# Shaping an antibody Fv against ribosomal protein bL21

This site on the bacterial large ribosomal subunit protein bL21 posed a mixed chemical problem. Its strands placed valine, leucine and isoleucine beside polar side chains, with an asparagine in a nearby loop. A binder had to cover the greasy surface without stranding polar groups away from water.

Target sequence: MYAVFANGGKQYKAQVGDTLFLEKIDQDVDSEVTFDQVLLVSDDNNKITVGNPTVAGATIKAKIEKQGKEKKVVTFKYKAKKHYHTKQGHRQPYTRVSIESINV

Starting Fv: VH: QVQLVQSGAEVKKPGASVKVSCKASGYTFTNYFMHWVRQAPGQGLEWMGYIYPFVDVAKYAQNFQDRVTMTRDTSISTAYMELSRLRSDDTAVYYCARGFFLIGNNSKDYWGQGTTVTVSS VL: DIVMSQSPSSLSASVGDRVTITCKSSQSIINPKKGKVQLAWYQQKPGKSPKLLIYWGSKRESGVPDRFSGSGSGTDFTLTISSLQPEDFATYYCQQIYGSFTFGQGTKLEIK

Modelled complex:
């Protein structure tokens, strides 16, 4: 059994027990979060229920395990004629969650 | 801006297969279902199925279930429809169409230009 | 798959006429939890791809003139053009969007 849900403009595939790295969710570690933008559910017999746009009544419960930032990403920019190098760094915030339940 | 560009016209013999491609641009390919719809000359629209590119899940219309395969390549934002064991009544224009309402509030439909498949001896 | 039956298969009308096209589904296509009608209407002109007019039974797509309206419930649905314009000559299709996205057979609208 799995479900697909939307959060922060991105899609995620979830099975119970999965660890997912999501766009930052502003809640404390150990908080439970509920996702109700469930787009698709596949049951244990591969029967697919597709949302329109969401699967009505479906929810995913997850526990926040960590608030963090991705490793620094260094971006090089090249200018056409002279190959100038511009170094930029940033760290993308994320929320690590564990999937506790999928309720259909 | 959203664009769906399909592969060119095909002429096939009965019993062959055809694979039509649909390259998407101007949106996040995995966020929407891709439908395949055909139209025989002088006839109405016939829904063949869809693929959901994010998880590679397809659903087929019952009368195509045993002859159609829908796939995608997310690295090039391209959907494919393959119809096997062609017969003369499969002669039609085949469309890909972006379905509405998977992510966000965008209700706008977009259609490819159509691919003519002619099945003749 | 849910069967969609349109009527009439064709009709002739004059500019300014009120036109009604009907569509019946072989089973209810209302979302049971939200009450939303899972029906769309399309317009197709010769040599062109189809164009969405109406979704959720009655919601007009952006840019569609307000002379187009959709109504109905359960298994019986209508598309109405309140005052036919020259650009409205086309074939019209209903489509259920409840799970298998089947089309009606179409209604060809011709000018007298």
């Amino acid at each position: 059994m799995y479900a697909v849900f939307a959060n922060g403009g991105k899609q995620y595939k979830a099975q119970v027990g999965d660890t997912l790295f999501l766009e930052k969710i502003d809640q404390d570690v150990d908080s439970e979060v509920t996702f109700d933008q469930v787009l698709l559910v596949s049951d244990d017999n591969n029967k697919i229920t597709v949302g329109n746009p969401t699967v009505a009544g479906a929810t995913i419960k997850a526990k926040i395990e960590k608030q963090g930032k991705e490793k620094k990403v260094v971006t090089f920019k090249y200018k056409a004629k002279k190959h100038y190098h511009t170094k930029q760094g940033h760290r993308q915030p994320y929320t690590r969650v564990s999937i506790e339940s999928i309720n259909v | 801006q959203v664009q769906l560009v399909q592969s060119g016209a095909e002429v096939k013999k009965p019993g062959a297969s055809v694979k039509v491609s649909c390259k998407a641009s101007g949106y996040t390919f995995t966020n929407y279902f891709m439908h395949w719809v055909r139209q025989a000359p002088g006839q109405g629209l016939e829904w063949m199925g869809y693929i959901y590119p994010f998880v590679d899940v397809a659903k087929y219309a019952q009368n195509f279930q045993d002859r159609v395969t829908m796939t995608r390549d997310t690295s090039i934002s391209t959907a494919y429809m393959e119809l096997s064991r062609l017969r003369s009544d499969d002669t039609a224009v085949y469309y890909c169409a972006r379905g509405f309402f998977l992510i966000g509030n965008n209700s706008k439909d977009y259609w490819g230009q159509g691919t003519t498949v002619t099945v003749s001896s | 798959d849910i069967v969609m039956s349109q009527s009439p298969s064709s009709l002739s009308a004059s500019v300014g006429d009120r036109v009604t096209i009907t569509c019946k589904s072989s089973q209810s296509i209302i979302n049971p939890k939200k009450g939303k009608v899972q029906l769309a209407w399309y317009q197709q002109k010769p040599g062109k791809s189809p164009k969405l007019l109406i979704y959720w039974g009655s919601k007009r797509e952006s840019g569609v003139p307000d002379r187009f309206s959709g109504s109905g419930s359960g298994t019986d649905f209508t598309l109405t053009i309140s005052s036919l314009q020259p650009e409205d000559f086309a074939t019209y299709y209903c489509q259920q969007i409840y799970g298998s996205f089947t089309f009606g057979q179409g209604t060809k609208l011709e000018i007298k």

All structures, and all verdicts on whether binding rose, fell or held, were computed rather than measured. HC and LC mark the binder's heavy and light chains, numbered sequentially rather than by an antibody scheme.

## The heavy-chain contacts and the light-chain rim

Round 1 tried HC V57->A/LC K34->A. The valine had rested against target I48, while the lysine grazed target T54. The predicted outcome was a large loss of affinity. No reliable pose emerged. Shortening the valine may have uncovered hydrophobic surface, but the substitutions were not separated.

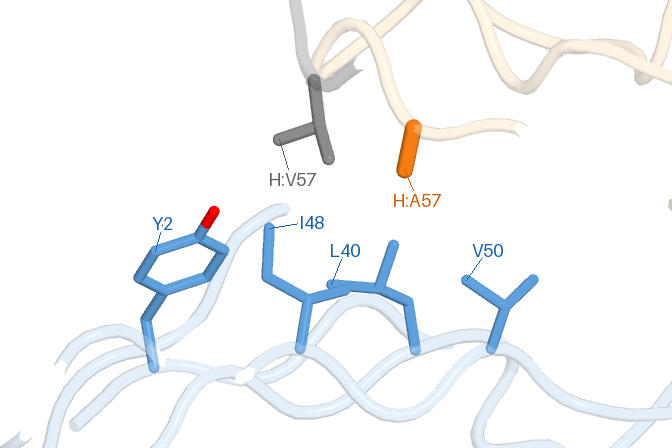
HC V57->A near target Y2, L40, I48 and V50, with the old side chain gray, the new one orange and target residues blue. Dashes in these pictures mark polar contacts in a single prediction; the discussion ignores those that don't recur across predictions.

Round 2 combined HC Y52->F/HC F101->M/LC I97->Y. The tyrosine had contacted target V4, Q11 and L40 and hydrogen-bonded to that glutamine. The phenylalanine brushed target P53, and the isoleucine made a backbone hydrogen bond with target N52. This binder was predicted to engage less tightly than the running best. Its placement was uncertain, leaving the missing tyrosine hydroxyl as one possible cause.

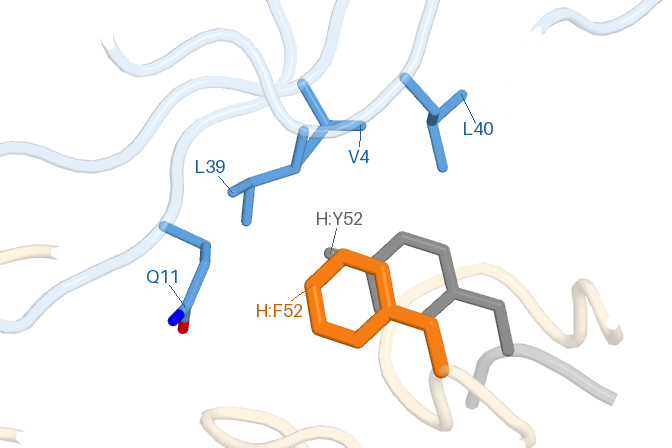
HC Y52->F beside target V4, Q11, L39 and L40.

Round 3 made LC Q38->F, replacing a hydrogen-bond partner of target N52. Modelled binding came out weaker than for the running best. The ring lay against target N52, but LC K33 lost contact with target A56. The new packing apparently fell short of repaying those losses in this background.

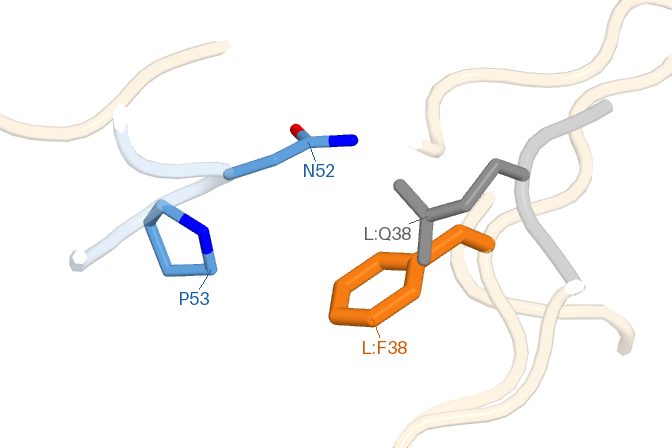
LC Q38->F beside target N52 and P53.

Round 4 paired HC V57->A/HC I103->V, trimming side chains that had touched target I48 and target Q11 and L39, respectively. Affinity was expected to drop sharply. No dependable pose was found. The alanine shared with round 1 was a suspect, though it was never tested alone.

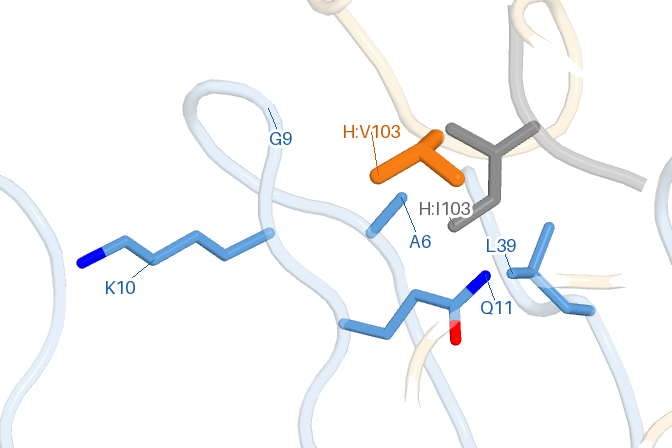
HC I103->V near target A6, Q11 and L39.

Round 5 introduced HC F54->E where the ring had covered target V4, Q11 and Y12. The prediction was a large loss of affinity. The complex could not be modelled with confidence, but a carboxylate would plausibly sacrifice the ring's packing and be costly to strip of water.

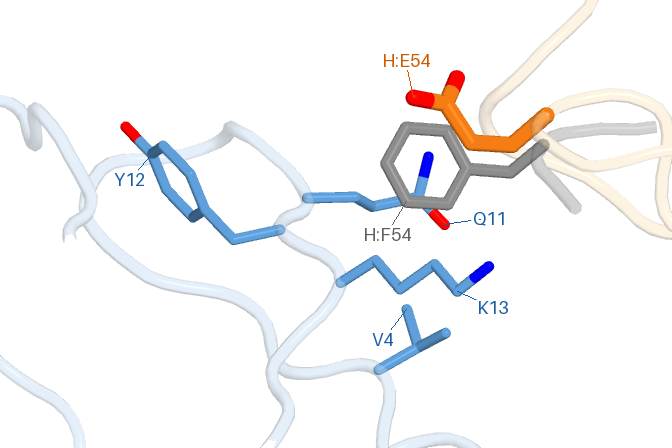
HC F54->E, laid onto the earlier pose, with target V4, Q11, Y12 and K13.

Round 6 tested HC Y52->A/HC V55->S/HC L102->V. The tyrosine had spanned target V4, Q11 and L40, the valine met target V4, and the leucine skimmed target L39 and P53. The variant was predicted to hold far less tightly than the running best. It had no trustworthy pose, perhaps because so much nonpolar CDR-H2 surface disappeared at once.

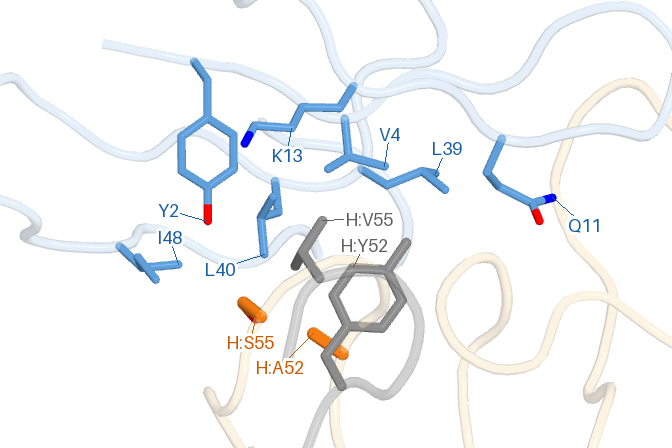
HC Y52->A/HC V55->S near target Y2, V4, Q11 and L40.

Round 7 made LC K34->G, removing a side chain that only just reached target T54. Computed binding came out weaker than for the running best, and the pose was unresolved. So faint a contact did not explain the result.

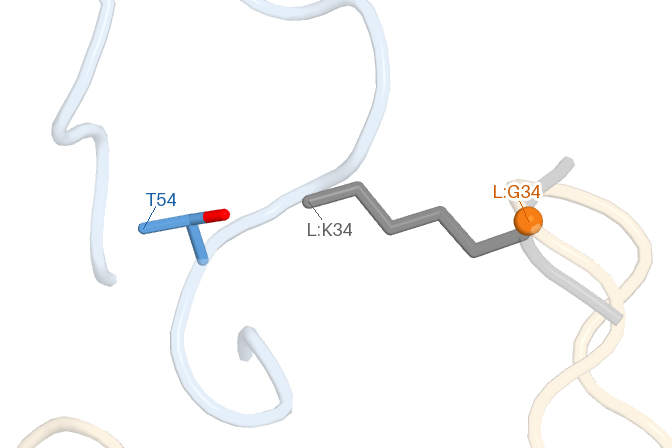
LC K34->G, laid onto the earlier pose, with target T54.

Round 8 tried HC L102->I/HC I103->V. The leucine had lightly touched target L39 and P53, while the isoleucine leaned on target Q11 and L39. Affinity was expected to fall steeply. Without a reliable structure the cause stayed open, although adjacent beta-branched residues may have strained CDR-H3.

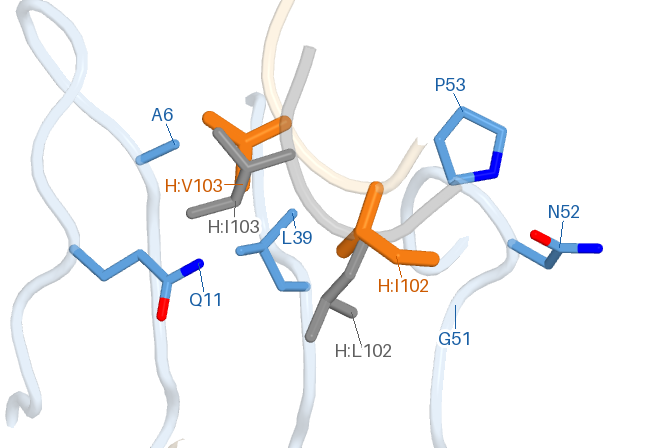
HC L102->I/HC I103->V near target Q11, L39, N52 and P53.

Round 9 combined HC T30->S/HC Y52->L/HC V57->F. The threonine had made a backbone hydrogen bond with target Q11, the tyrosine bonded to the same residue while covering target V4 and L40, and the valine met target I48. The predicted result was a large loss of affinity, with no convincing pose. Losing both the tyrosine's ring and its hydroxyl was a plausible contributor.

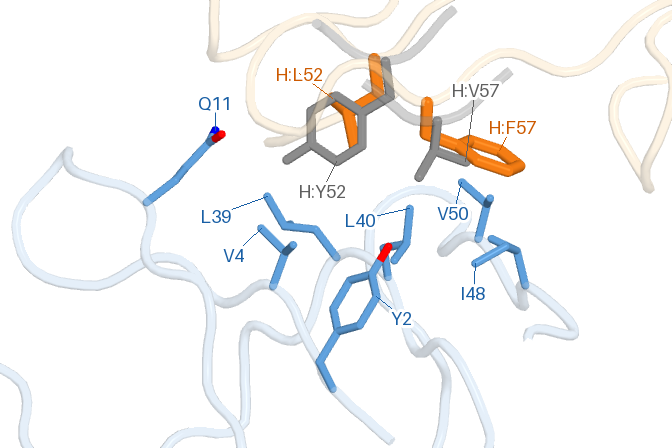
HC Y52->L/HC V57->F near target V4, Q11, L40 and I48.

Round 10 introduced HC V57->W/LC K33->I at residues contacting target I48 and A56, respectively. This binder was predicted to engage less tightly than the running best. Tryptophan reached target I48 and V50, and isoleucine kept target A56, but HC V55 came off target V4. The bulky indole may have displaced its own loop.

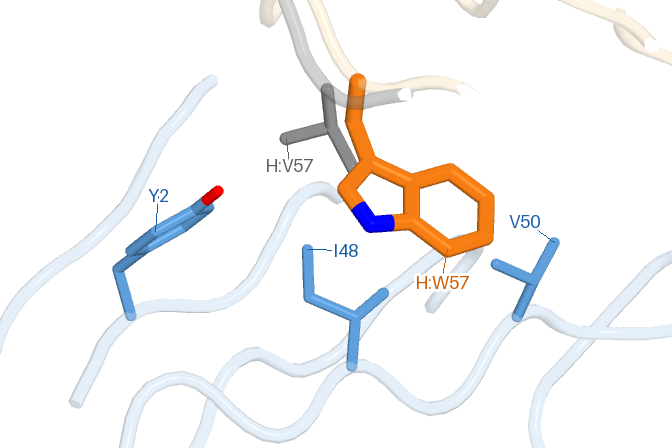
HC V57->W beside target Y2, I48 and V50.

## The light chain and the loop around target N52

Round 11 tested LC K34->S at the glancing contact with target T54. Modelled binding came out weaker than for the running best, still the starting Fv. No dependable pose was available to explain why.

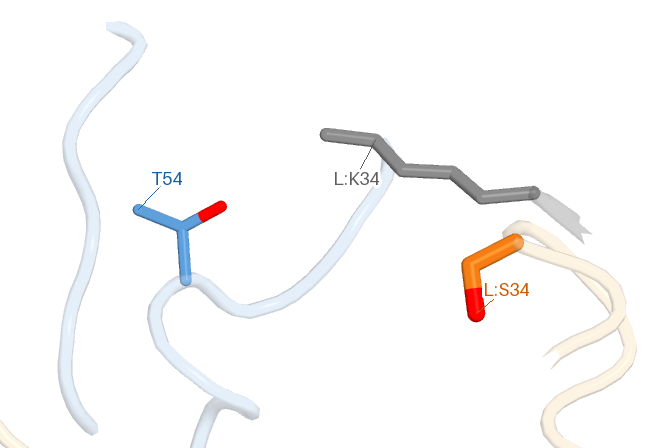
LC K34->S beside target T54.

Round 12 combined LC K34->A/LC Q38->F/LC I97->T. The lysine had grazed target T54, and the other two hydrogen-bonded with target N52, the isoleucine through a backbone bond. Affinity was expected to increase, and this became the running best.

The phenylalanine lay against target N52, the threonine brushed it, and the alanine made no lasting contact. LC K33 again left target A56. Since LC Q38->F alone had fared worse, the accompanying substitutions evidently mattered, perhaps by giving the ring room to settle.

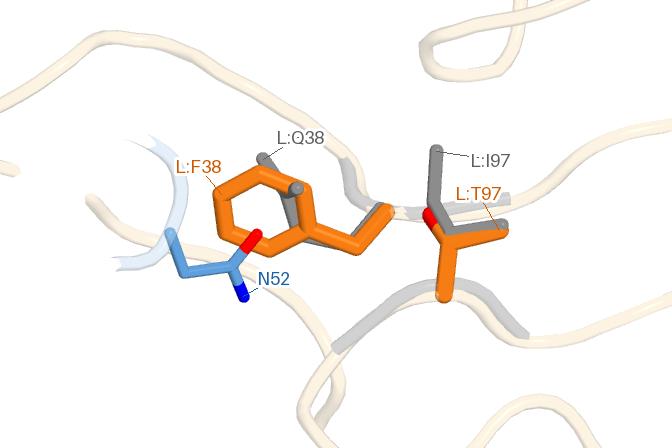
LC Q38->F/LC I97->T at target N52, with the old binder laid onto the new pose.

Round 13 made LC T97->D, replacing the threonine that skimmed target N52. The predicted outcome was a loss of affinity. Aspartate found no stable partner, and HC I103 lost contact with target L39. An unpaired charge near the interface may have disturbed the fit.

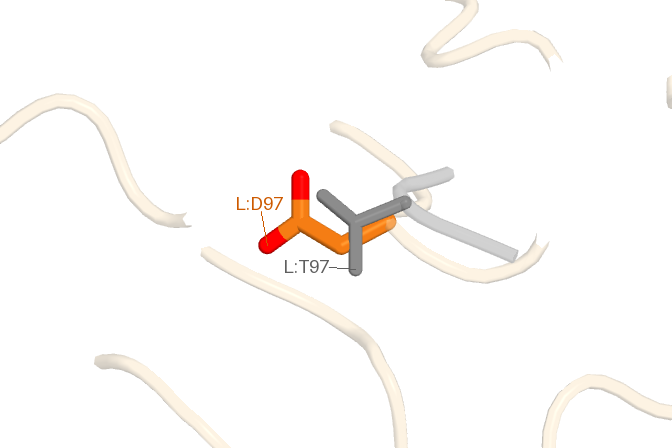
LC T97->D, with no target residue close enough to draw.

## The heavy-chain loops over the target strands

Round 14 paired HC A58->T/HC L102->G. The alanine had no persistent target contact, while the leucine by now rested on target L39. The variant was predicted to engage more tightly than the running best, and both substitutions were kept. Neither new residue touched the target consistently, so direct contacts did not explain the gain. Glycine may have let CDR-H3 adopt a more suitable shape.

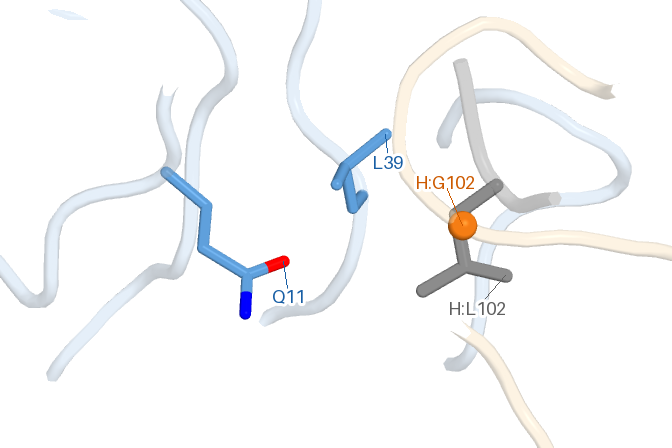
HC L102->G near target Q11 and L39.

Round 15 tried HC G104->L at a position lacking stable target contact. Computed binding came out stronger than for the running best, and the leucine was carried forward. It made no lasting contact either, suggesting an indirect effect such as reduced loop flexibility.

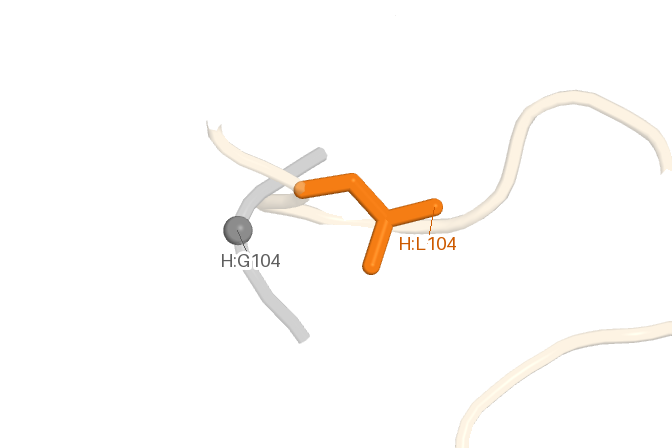
HC G104->L, with no target residue close enough to draw.

Round 16 tested HC N31->T/HC Y52->W/LC F38->Y. The asparagine had a backbone hydrogen bond with target Q11, the tyrosine bonded to that glutamine and touched target L40, and the phenylalanine lay against target N52. Affinity was expected to decrease.

Both hydrogen bonds survived, tryptophan added target V4 and L39, and LC Y38 bonded to the backbone of target N52. However, HC V55 lost target V4, as in round 10. An indole may again have crowded CDR-H2.

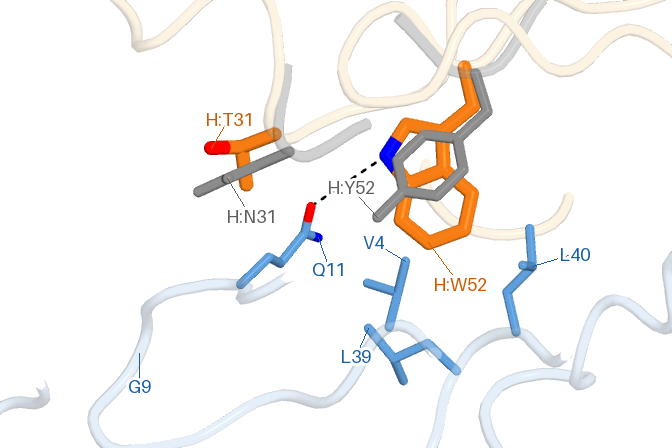
HC N31->T/HC Y52->W near target V4, Q11, L39 and L40.

Round 17 made HC Y50->V, where the tyrosine had only grazed target V50. The prediction was a large loss of affinity. The new valine made no steady contact, but that small difference hardly explained the result. The ring may have braced neighbouring binder loops.

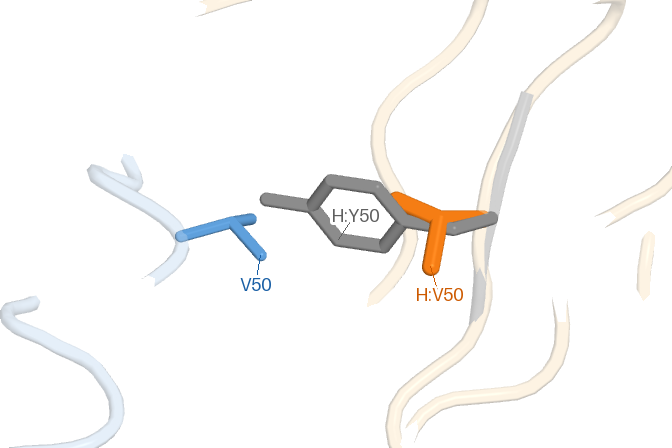
HC Y50->V near target V50, with the old binder laid onto the new pose.

Round 18 paired HC I103->V/LC F38->Y. The isoleucine no longer touched the target consistently, while the phenylalanine rested on target N52. This binder was predicted to engage about as tightly as the running best and was not adopted. Valine reached target L39, and tyrosine kept the ring contact while bonding to the backbone of target N52. The cost of desolvating the hydroxyl may have offset these additions.

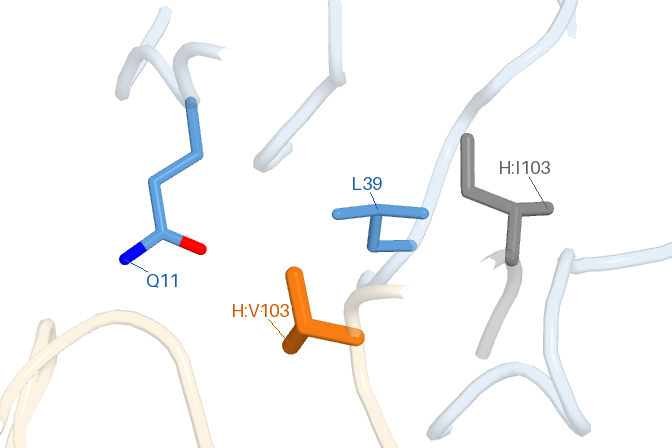
HC I103->V near target Q11 and L39, with the old binder laid onto the new pose.

## The whole interface

The overall best was the round 15 design, predicted to bind far better than the start. It carried HC A58->T/HC L102->G/HC G104->L and LC K34->A/LC Q38->F/LC I97->T.

Final Fv: VH: QVQLVQSGAEVKKPGASVKVSCKASGYTFTNYFMHWVRQAPGQGLEWMGYIYPFVDVTKYAQNFQDRVTMTRDTSISTAYMELSRLRSDDTAVYYCARGFFGILNNSKDYWGQGTTVTVSS VL: DIVMSQSPSSLSASVGDRVTITCKSSQSIINPKAGKVFLAWYQQKPGKSPKLLIYWGSKRESGVPDRFSGSGSGTDFTLTISSLQPEDFATYYCQQTYGSFTFGQGTKLEIK

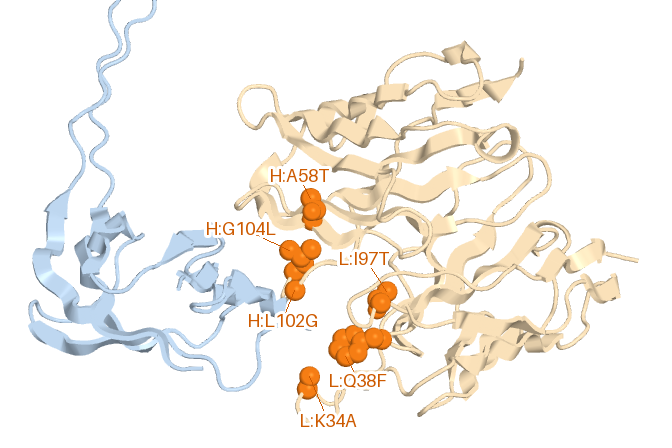
The final complex, with the target pale blue, the binder pale orange and side chains that differ from the start as orange spheres.

The predictions favored an intact CDR-H2 over the target strands. HC Y52 supplied a ring and a hydrogen bond at target Q11, and HC F54 laid an aromatic face across target V4, Q11, Y12 and K13. Compact hydrophobes suited HC V55, against target Y2 and V4, and HC V57, against target L40 and I48. Around them, HC N31 kept a backbone bond with target Q11, HC F33 and HC F101 covered target V50, and HC F101 also reached target L39.

At target N52, the models favored an aromatic LC 38 only alongside the other light-chain substitutions. They also preferred keeping HC Y50, placing leucine at HC 104, and pairing HC G102 with HC T58, although these residues made little or no target contact. They disfavored acidic residues at HC 54 and LC 97, along with designs that shrank the CDR-H2 contact residues or enlarged them to tryptophan.